# Tuning a minibinder against a Chloroflexota 4Fe-4S protein

On this 4Fe-4S domain-containing protein from Chloroflexota, the binder covers a leucine- and proline-bearing loop, one face of a helix, and a strand leading into a cluster of arginines. The binder is a helical protein of 71 residues.

Target sequence: MGACQKRNLMYLEAIHLTRTLPCLAEPGKIQVVGTPTRSLKEVIPYLATLPGIIRFNPDKHSLTFRRRPGFLTLLEDKVLITQVTDNEEGENLLKNLVEAINVTWDNREQLTAITRPTRILRPLDIYALLPQTNCGECGEATCIAFAAKLFMSERTVLECLPMVSDPGFEERRSTLEAMVT

Starting binder: MKSPEELVELFLEFAKEFVGEFDEEEEEEIKEFLKRVDGNPELIPLLFIIMSLLFPSFKKKYEKFKERAEQ

Predicted complex (target, then binder):
């Protein structure tokens, strides 16, 4: 009798907290990286029906919720949460997210999957993820000007050189790319 | 066990304690979601879970709501 005996046919067993990073713009806060035990690709279009979405990209299988504060980003094989207070909160958020995913999956027949992109961004959502150093290496005078260009799809995230070259920005870059692409 | 209508009313009762924390667009999204999933009692607790992910102050109310919803 195997462990797959039916009543435990959840979509997702867990999202493991695999990495934490400091939030440079918010001292004392952390960014949390979660690794789901199963790809989120199939459930994301149903999760896109829930309140709080600011970006859904069906082609890249990414979904962003605006938190108060911060963001919650779902990718096929990764979860990113910004402005988390500590590891304990991060663990609780990931545990609650697993529950939300499984309930959504169990009720997917009654939730019409979203197939069109959703984009309810504000330029300040973008600015919150940038380095905010106004270094000028992108060719814009300020990071706010660069955020406006990202919002208008006139520039790409890769043109912010600190976000590409500094490993401390890797997860913020991933969050921002999910949001603007 | 509470009816779907009773669960919606219970959710709205809890949500009123956050008056001023939701903007008009967020409130409308919540109301539209509730209309779409009316009649499925499992989806009302899902709304509480999502709110707890987006508003950390919802955690304790989610646990309390979950207990009352199971009665």
């Amino acid at each position: 009798m195997g462990a797959c005996q039916k009543r435990n046919l959840m979509y997702l067993e867990a999202i493991h907290l695999t990495r934490t990073l400091p939030c440079l713009a918010e001292p004392g806060k952390i960014q949390v990286v979660g690794t789901p035990t199963r790809s989120l690709k199939e459930v994301i279009p149903y999760l896109a029906t829930l309140p709080g979405i600011i970006r859904f990209n069906p082609d890249k299988h990414s979904l962003t919720f605006r938190r108060r504060p911060g963001f919650l980003t779902l990718l096929e094989d990764k979860v990113l949460i910004t402005q988390v207070t500590d590891n304990e909160e991060g663990e609780n958020l990931l545990k609650n997210l697993v529950e939300a995913i499984n309930v959504t999956w169990d009720n997917r027949e009654q939730l019409t999957a979203i197939t069109r992109p959703t984009r309810i961004l504000r330029p300040l959502d973008i600015y919150a993820l940038l380095p905010q150093t106004n270094c000028g290496e992108c060719g814009e005078a300020t990071c706010i000007a660069f955020a406006a260009k990202l919002f208008m799809s006139e520039r790409t995230v890769l043109e912010c050189l600190p976000m590409v070259s500094d490993p401390g920005f890797e997860e913020r870059r991933s969050t921002l790319e999910a949001m603007v692409t | 066990m509470k009816s779907p209508e009773e669960l919606v009313e219970l959710f709205l009762e809890f949500a009123k304690e956050f008056v001023g924390e939701f903007d008009e667009e967020e409130e409308e999204e919540i109301k539209e979601f509730l209309k779409r999933v009316d009649g499925n009692p499992e989806l009302i607790p899902l709304l509480f879970i999502i709110m707890s992910l987006l508003f950390p102050s919802f955690k304790k109310k989610y646990e309390k709501f979950k207990e009352r919803a199971e009665q």

Every structure and binding outcome here comes from computation rather than measurement. Each round makes replacements in the parent, the best design so far.

## E26Q and F33R

Were the binder to carry E26Q and F33R, how would it fare? Worse than the parent, by prediction. In helix 2, Q26 reduces a salt bridge with target R68 to a hydrogen bond, and binder D23 loses its own bridge there. R33 still lies against target L50 and P51 and adds contact with T49, but its charge may suit that nonpolar patch poorly.

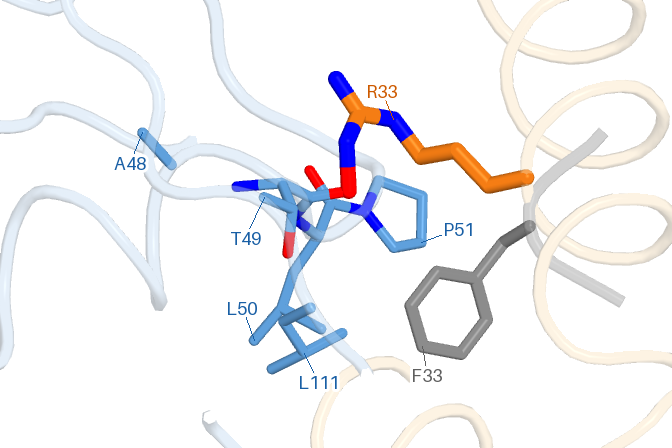
F33R beside target T49, L50 and P51, with the old side chain gray, the new one orange and the target blue. Throughout, dashed lines are the polar contacts of just the one model drawn; the text goes by what most predictions agree on, which may be fewer bonds.

## D23E and F55P

What happens if we go with D23E and F55P? Predicted binding weakens. Both loop positions meet target R68 in the parent. E23 keeps the charge but loses the salt bridge, while P55 only grazes the arginine that phenylalanine rested against. Either loss could matter.

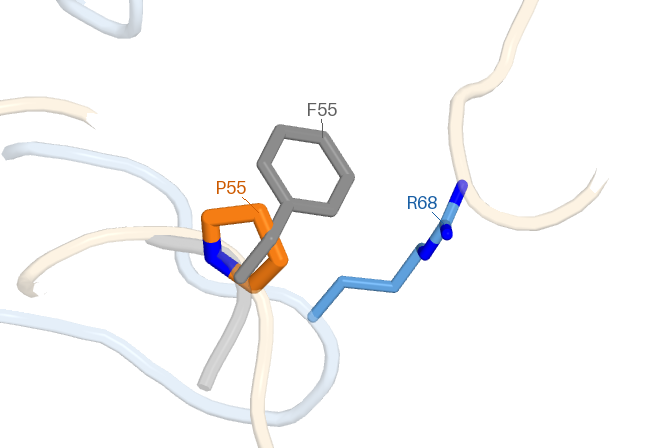
F55P beside target R68.

## E26I and F55W

Say we introduce E26I and F55W: gain, loss or no real change? No real change is predicted, so the parent stays. I26 trades the salt bridge to target R68 for nonpolar contact with P51, while W55 keeps an aromatic ring against R68. New packing may offset the lost charge pair.

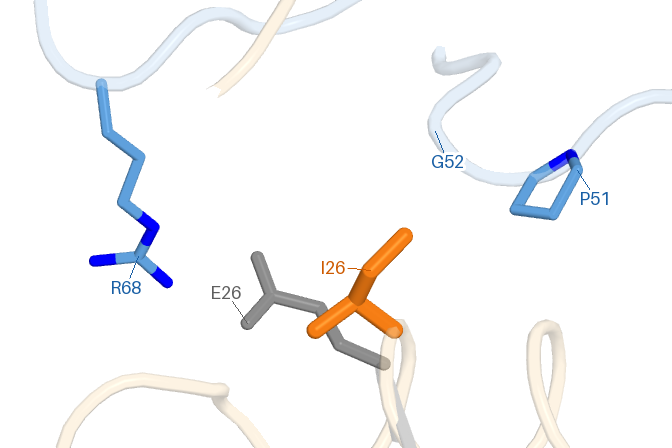
E26I near target P51, G52 and R68.

## E29Q and F33Y

How would a binder carrying E29Q and F33Y compare? It is predicted to bind better, and becomes the parent. In helix 2, E29 hydrogen-bonds to the backbone of target G52. Q29 bonds to the backbones of target G52 and I53 and leans on P51, plausibly because an amide can both donate and accept hydrogen bonds. Y33 preserves the ring's contacts with target L50 and P51.

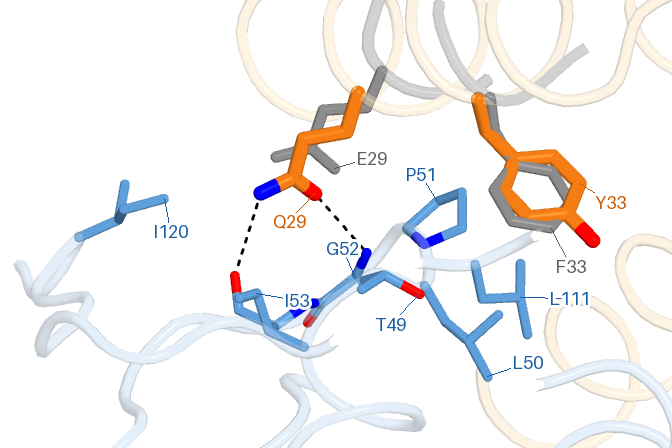
E29Q and F33Y along target T49 to I53.

## L53I and K59G

What do L53I and K59G do to binding? It improves in the prediction, and both carry forward. In helix 3, binder I53 keeps leucine's contacts with target L93 and L97 and its backbone hydrogen bond to R67. In helix 4, G59 drops a glancing contact with target N92 and N96. Binder E25 gains a salt bridge to target R66, but the edited positions offer no clear explanation.

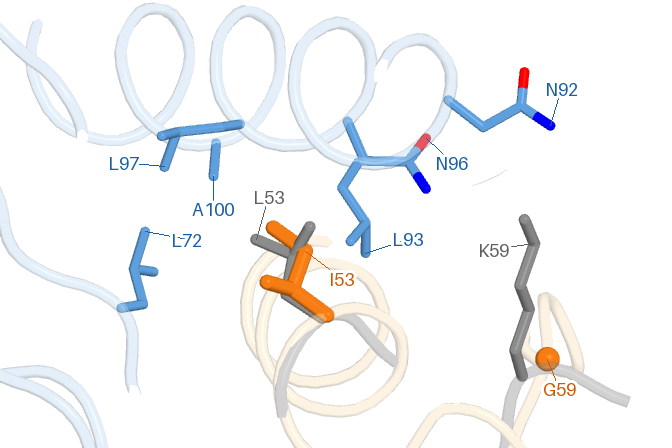
L53I and K59G near target N92, L93, N96 and L97.

## F22N and E25D

Suppose we build in F22N and E25D: gain, loss or neither? A predicted loss. Loop residue 22 gives up a faint contact with target R68. In helix 2, D25 retains target I120 and R122 but loses the salt bridge to R66, perhaps because aspartate is too short to span both arginines.

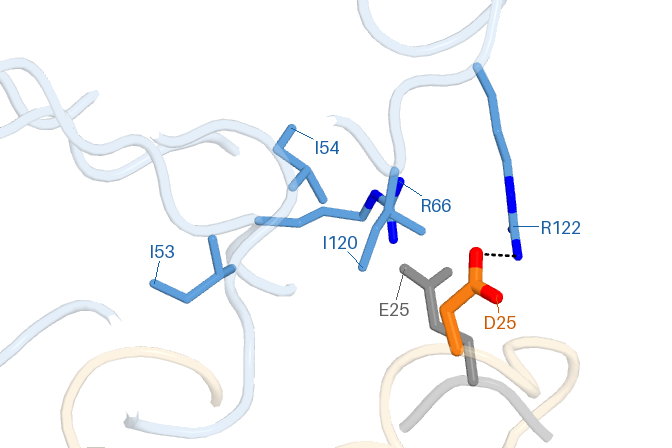
E25D among target R66, I120 and R122.

## Q29E and Y33F

Were the binder to carry Q29E and Y33F, how would it fare? It is expected to bind less well. Restoring these starting residues removes the hydrogen bond to the backbone of target I53, and binder E25 loses target R66 and I120. F33 covers target L50 and P51 as tyrosine does, so suspicion falls on position 29.

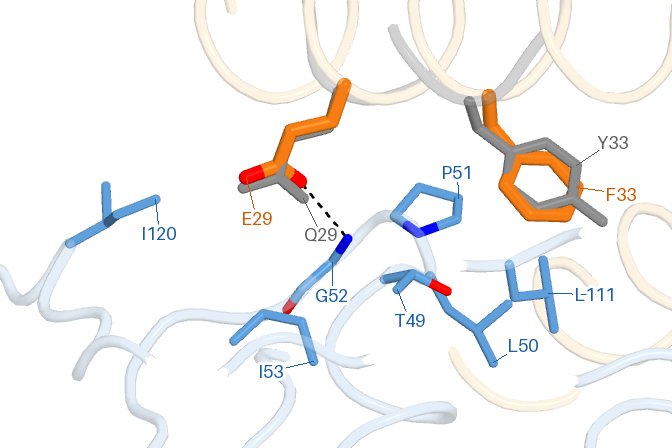
Q29E and Y33F beside target L50, P51, G52 and I53.

## Q29E and R36A

What happens with Q29E and R36A? Modelled binding gets weaker. E29 holds only the backbone of target G52, and A36, also in helix 2, loses arginine's hydrogen bond to the backbone of target T49. This again suggests a preference for glutamine at 29, though R36A may share the cost.

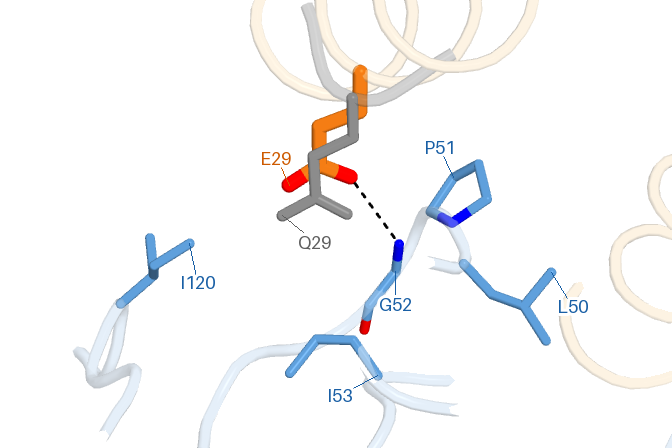
Q29E near target P51, G52 and I53.

## Y33F and I44F

Say we make Y33F and I44F: does binding rise, fall or hold? It holds in the prediction, and the parent stays. F33 still rests on target L50 and P51, while position 44 in helix 3 has no lasting target contact either way. The tyrosine hydroxyl seems dispensable, which points to Q29 as the likelier source of the earlier gain.

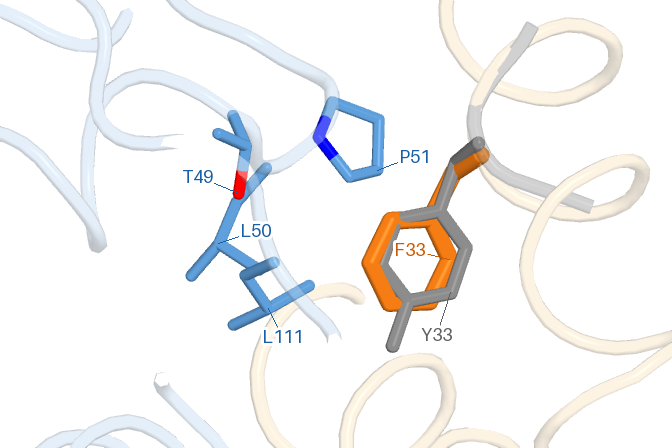
Y33F beside target T49, L50 and P51.

## E42L and L54Y

How would a binder with E42L and L54Y fare against the parent? Far worse, by prediction. In helix 3, position 42 only brushes target N107 before and after. Y54 keeps the backbone hydrogen bond with target R68 but lies against R66 and R67, leaving F65. Binder I50 loses target F65 too, suggesting that the larger ring does not fit where leucine does.

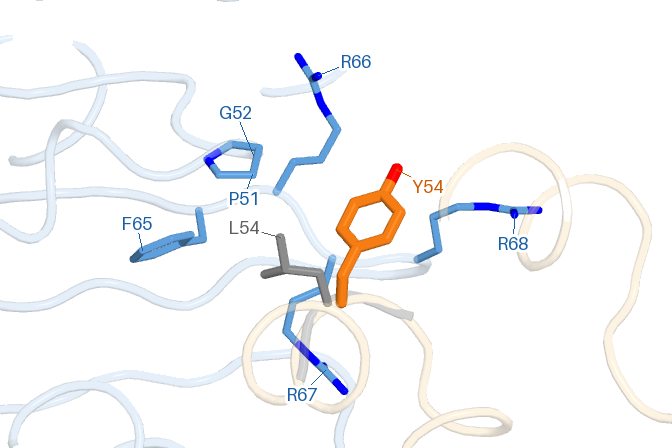
L54Y near target F65, R66, R67 and R68.

## R36T and L43V

What happens if we go with R36T and L43V? Computed binding weakens. T36 loses the hydrogen bond to the backbone of target T49. In helix 3, V43 keeps target N107 and L111 but loses Q110, as does binder N40. Both shorter side chains may lack the necessary reach.

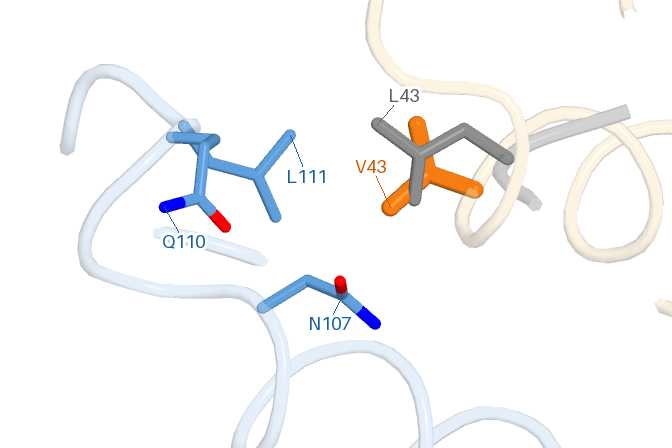
L43V beside target N107, Q110 and L111.

## K2Y and L46A

Say we engineer in K2Y and L46A: gain, loss or no real change? A predicted gain, and this becomes the parent. Position 2, in a loop, has no stable target contact. In helix 3, A46 keeps target A100 and V103 but releases L50 and T104. Meanwhile binder I50 gains target P51, and binder Y33 gains target T49. A smaller residue may let its neighbours settle, though neither replacement is tested alone.

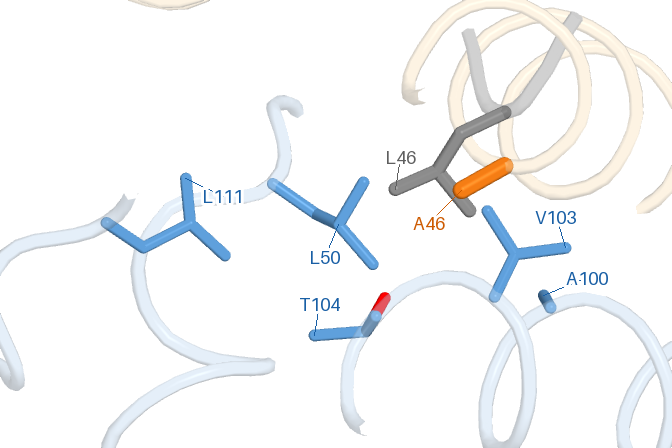
L46A near target L50, A100, V103 and T104.

## E42R and M51A

Were the binder to carry E42R and M51A, how would it compare? Its predicted binding is far worse. In helix 3, R42 skims target V103 and N107 just as glutamate does, and A51 loses only a marginal contact with target P51. Binder R36 also leaves target L111, but these small changes do not explain so large a drop.

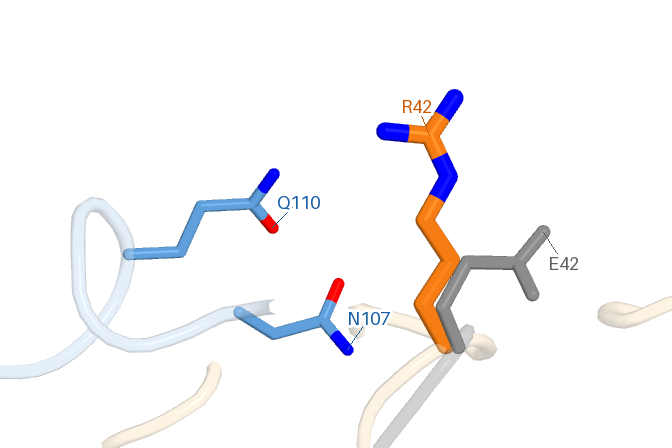
E42R near target N107 and Q110.

## I49N and I50E

What becomes of binding with I49N and I50E? It is predicted to weaken sharply. In helix 3, N49 keeps target N96 and A100 but loses E99. E50 loses target P51 and sets a carboxylate against L50 and F65. Burying polar groups in place of two isoleucines probably carries a heavy cost in shedding water.

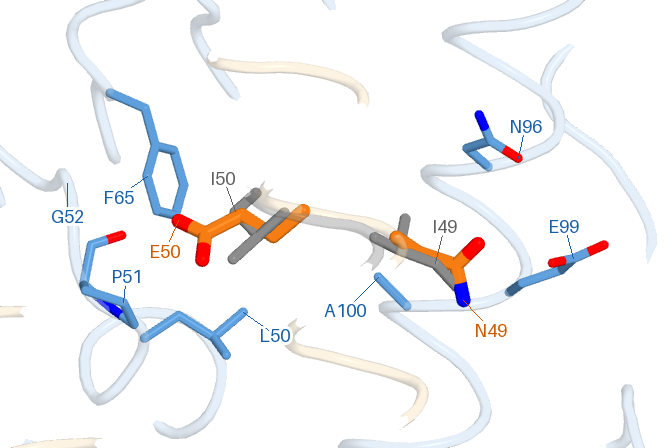
I49N and I50E among target L50, P51, F65, N96 and A100.

## E21W and I50V

Suppose we introduce E21W and I50V: gain, loss or neither? A computed loss. In helix 1, W21 retains the hydrogen bond to target R68, which uses the binder's backbone. V50 keeps target L50 and F65 but no longer reaches P51, so even this small trim may leave the patch underfilled.

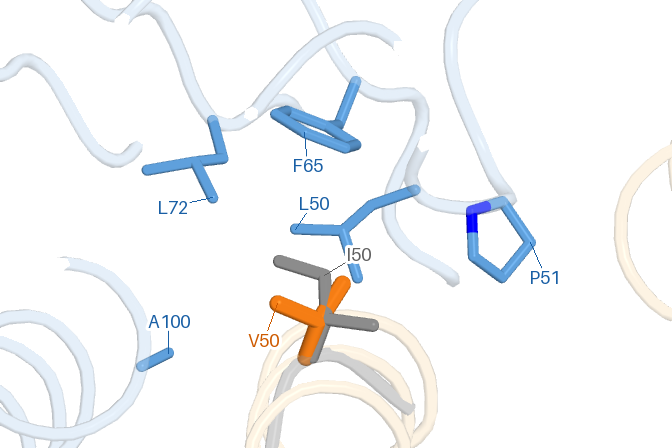
I50V beside target L50, P51 and F65.

## A46H and L54D

How would the binder fare with A46H and L54D? Far worse than the parent in the prediction, with a shift in how it sits. H46 reaches target L50 and hydrogen-bonds to T104, but leaves A100. D54 bonds to the backbone of target R68 while losing leucine's packing against G52, F65 and R67. Charge at this nonpolar site is a likely cause, and bulk at 46 may contribute.

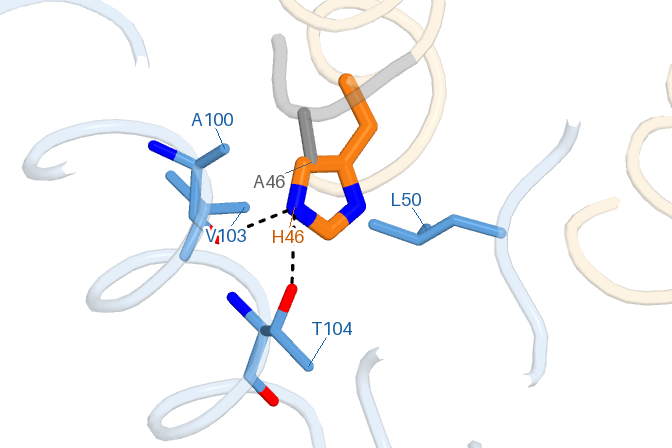
A46H near target L50, A100, V103 and T104.

## What this target wants from a binder

The best design carries K2Y, E29Q, F33Y, L46A, L53I and K59G, and is predicted to bind far better than the start.

Final sequence: MYSPEELVELFLEFAKEFVGEFDEEEEEQIKEYLKRVDGNPELIPALFIIMSILFPSFGKKYEKFKERAEQ

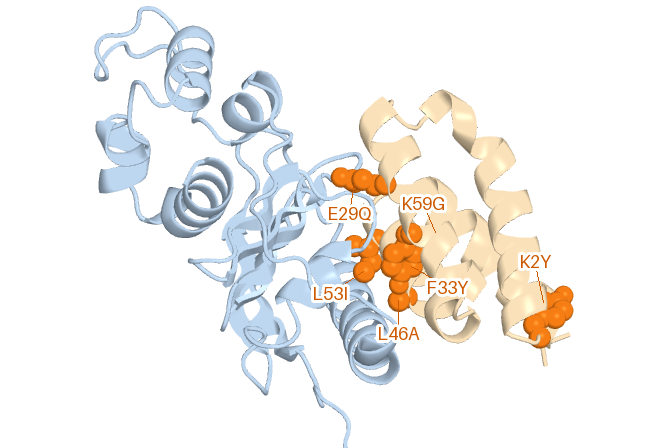
The final complex, with the target pale blue, the binder pale orange and side chains that differ from the start as orange spheres.

The predictions favor an aliphatic face on binder helix 3: leucine at 54 against target F65, isoleucine at 50 across target L50, P51 and F65, and I49, I53, L43 and a small A46 along the target helix. On helix 2, they favor glutamine at 29 for the backbone of target G52 and I53, an aromatic ring at 33 over target P51, and arginine at 36. Acidic binder residues, including D23, complement the target's arginines, although E26 appears negotiable.

Because replacements come in pairs, these preferences are inferences. The predictions argue most strongly against polar residues at binder 49 and 50, tyrosine or aspartate at 54, and the pairing of E42R with M51A.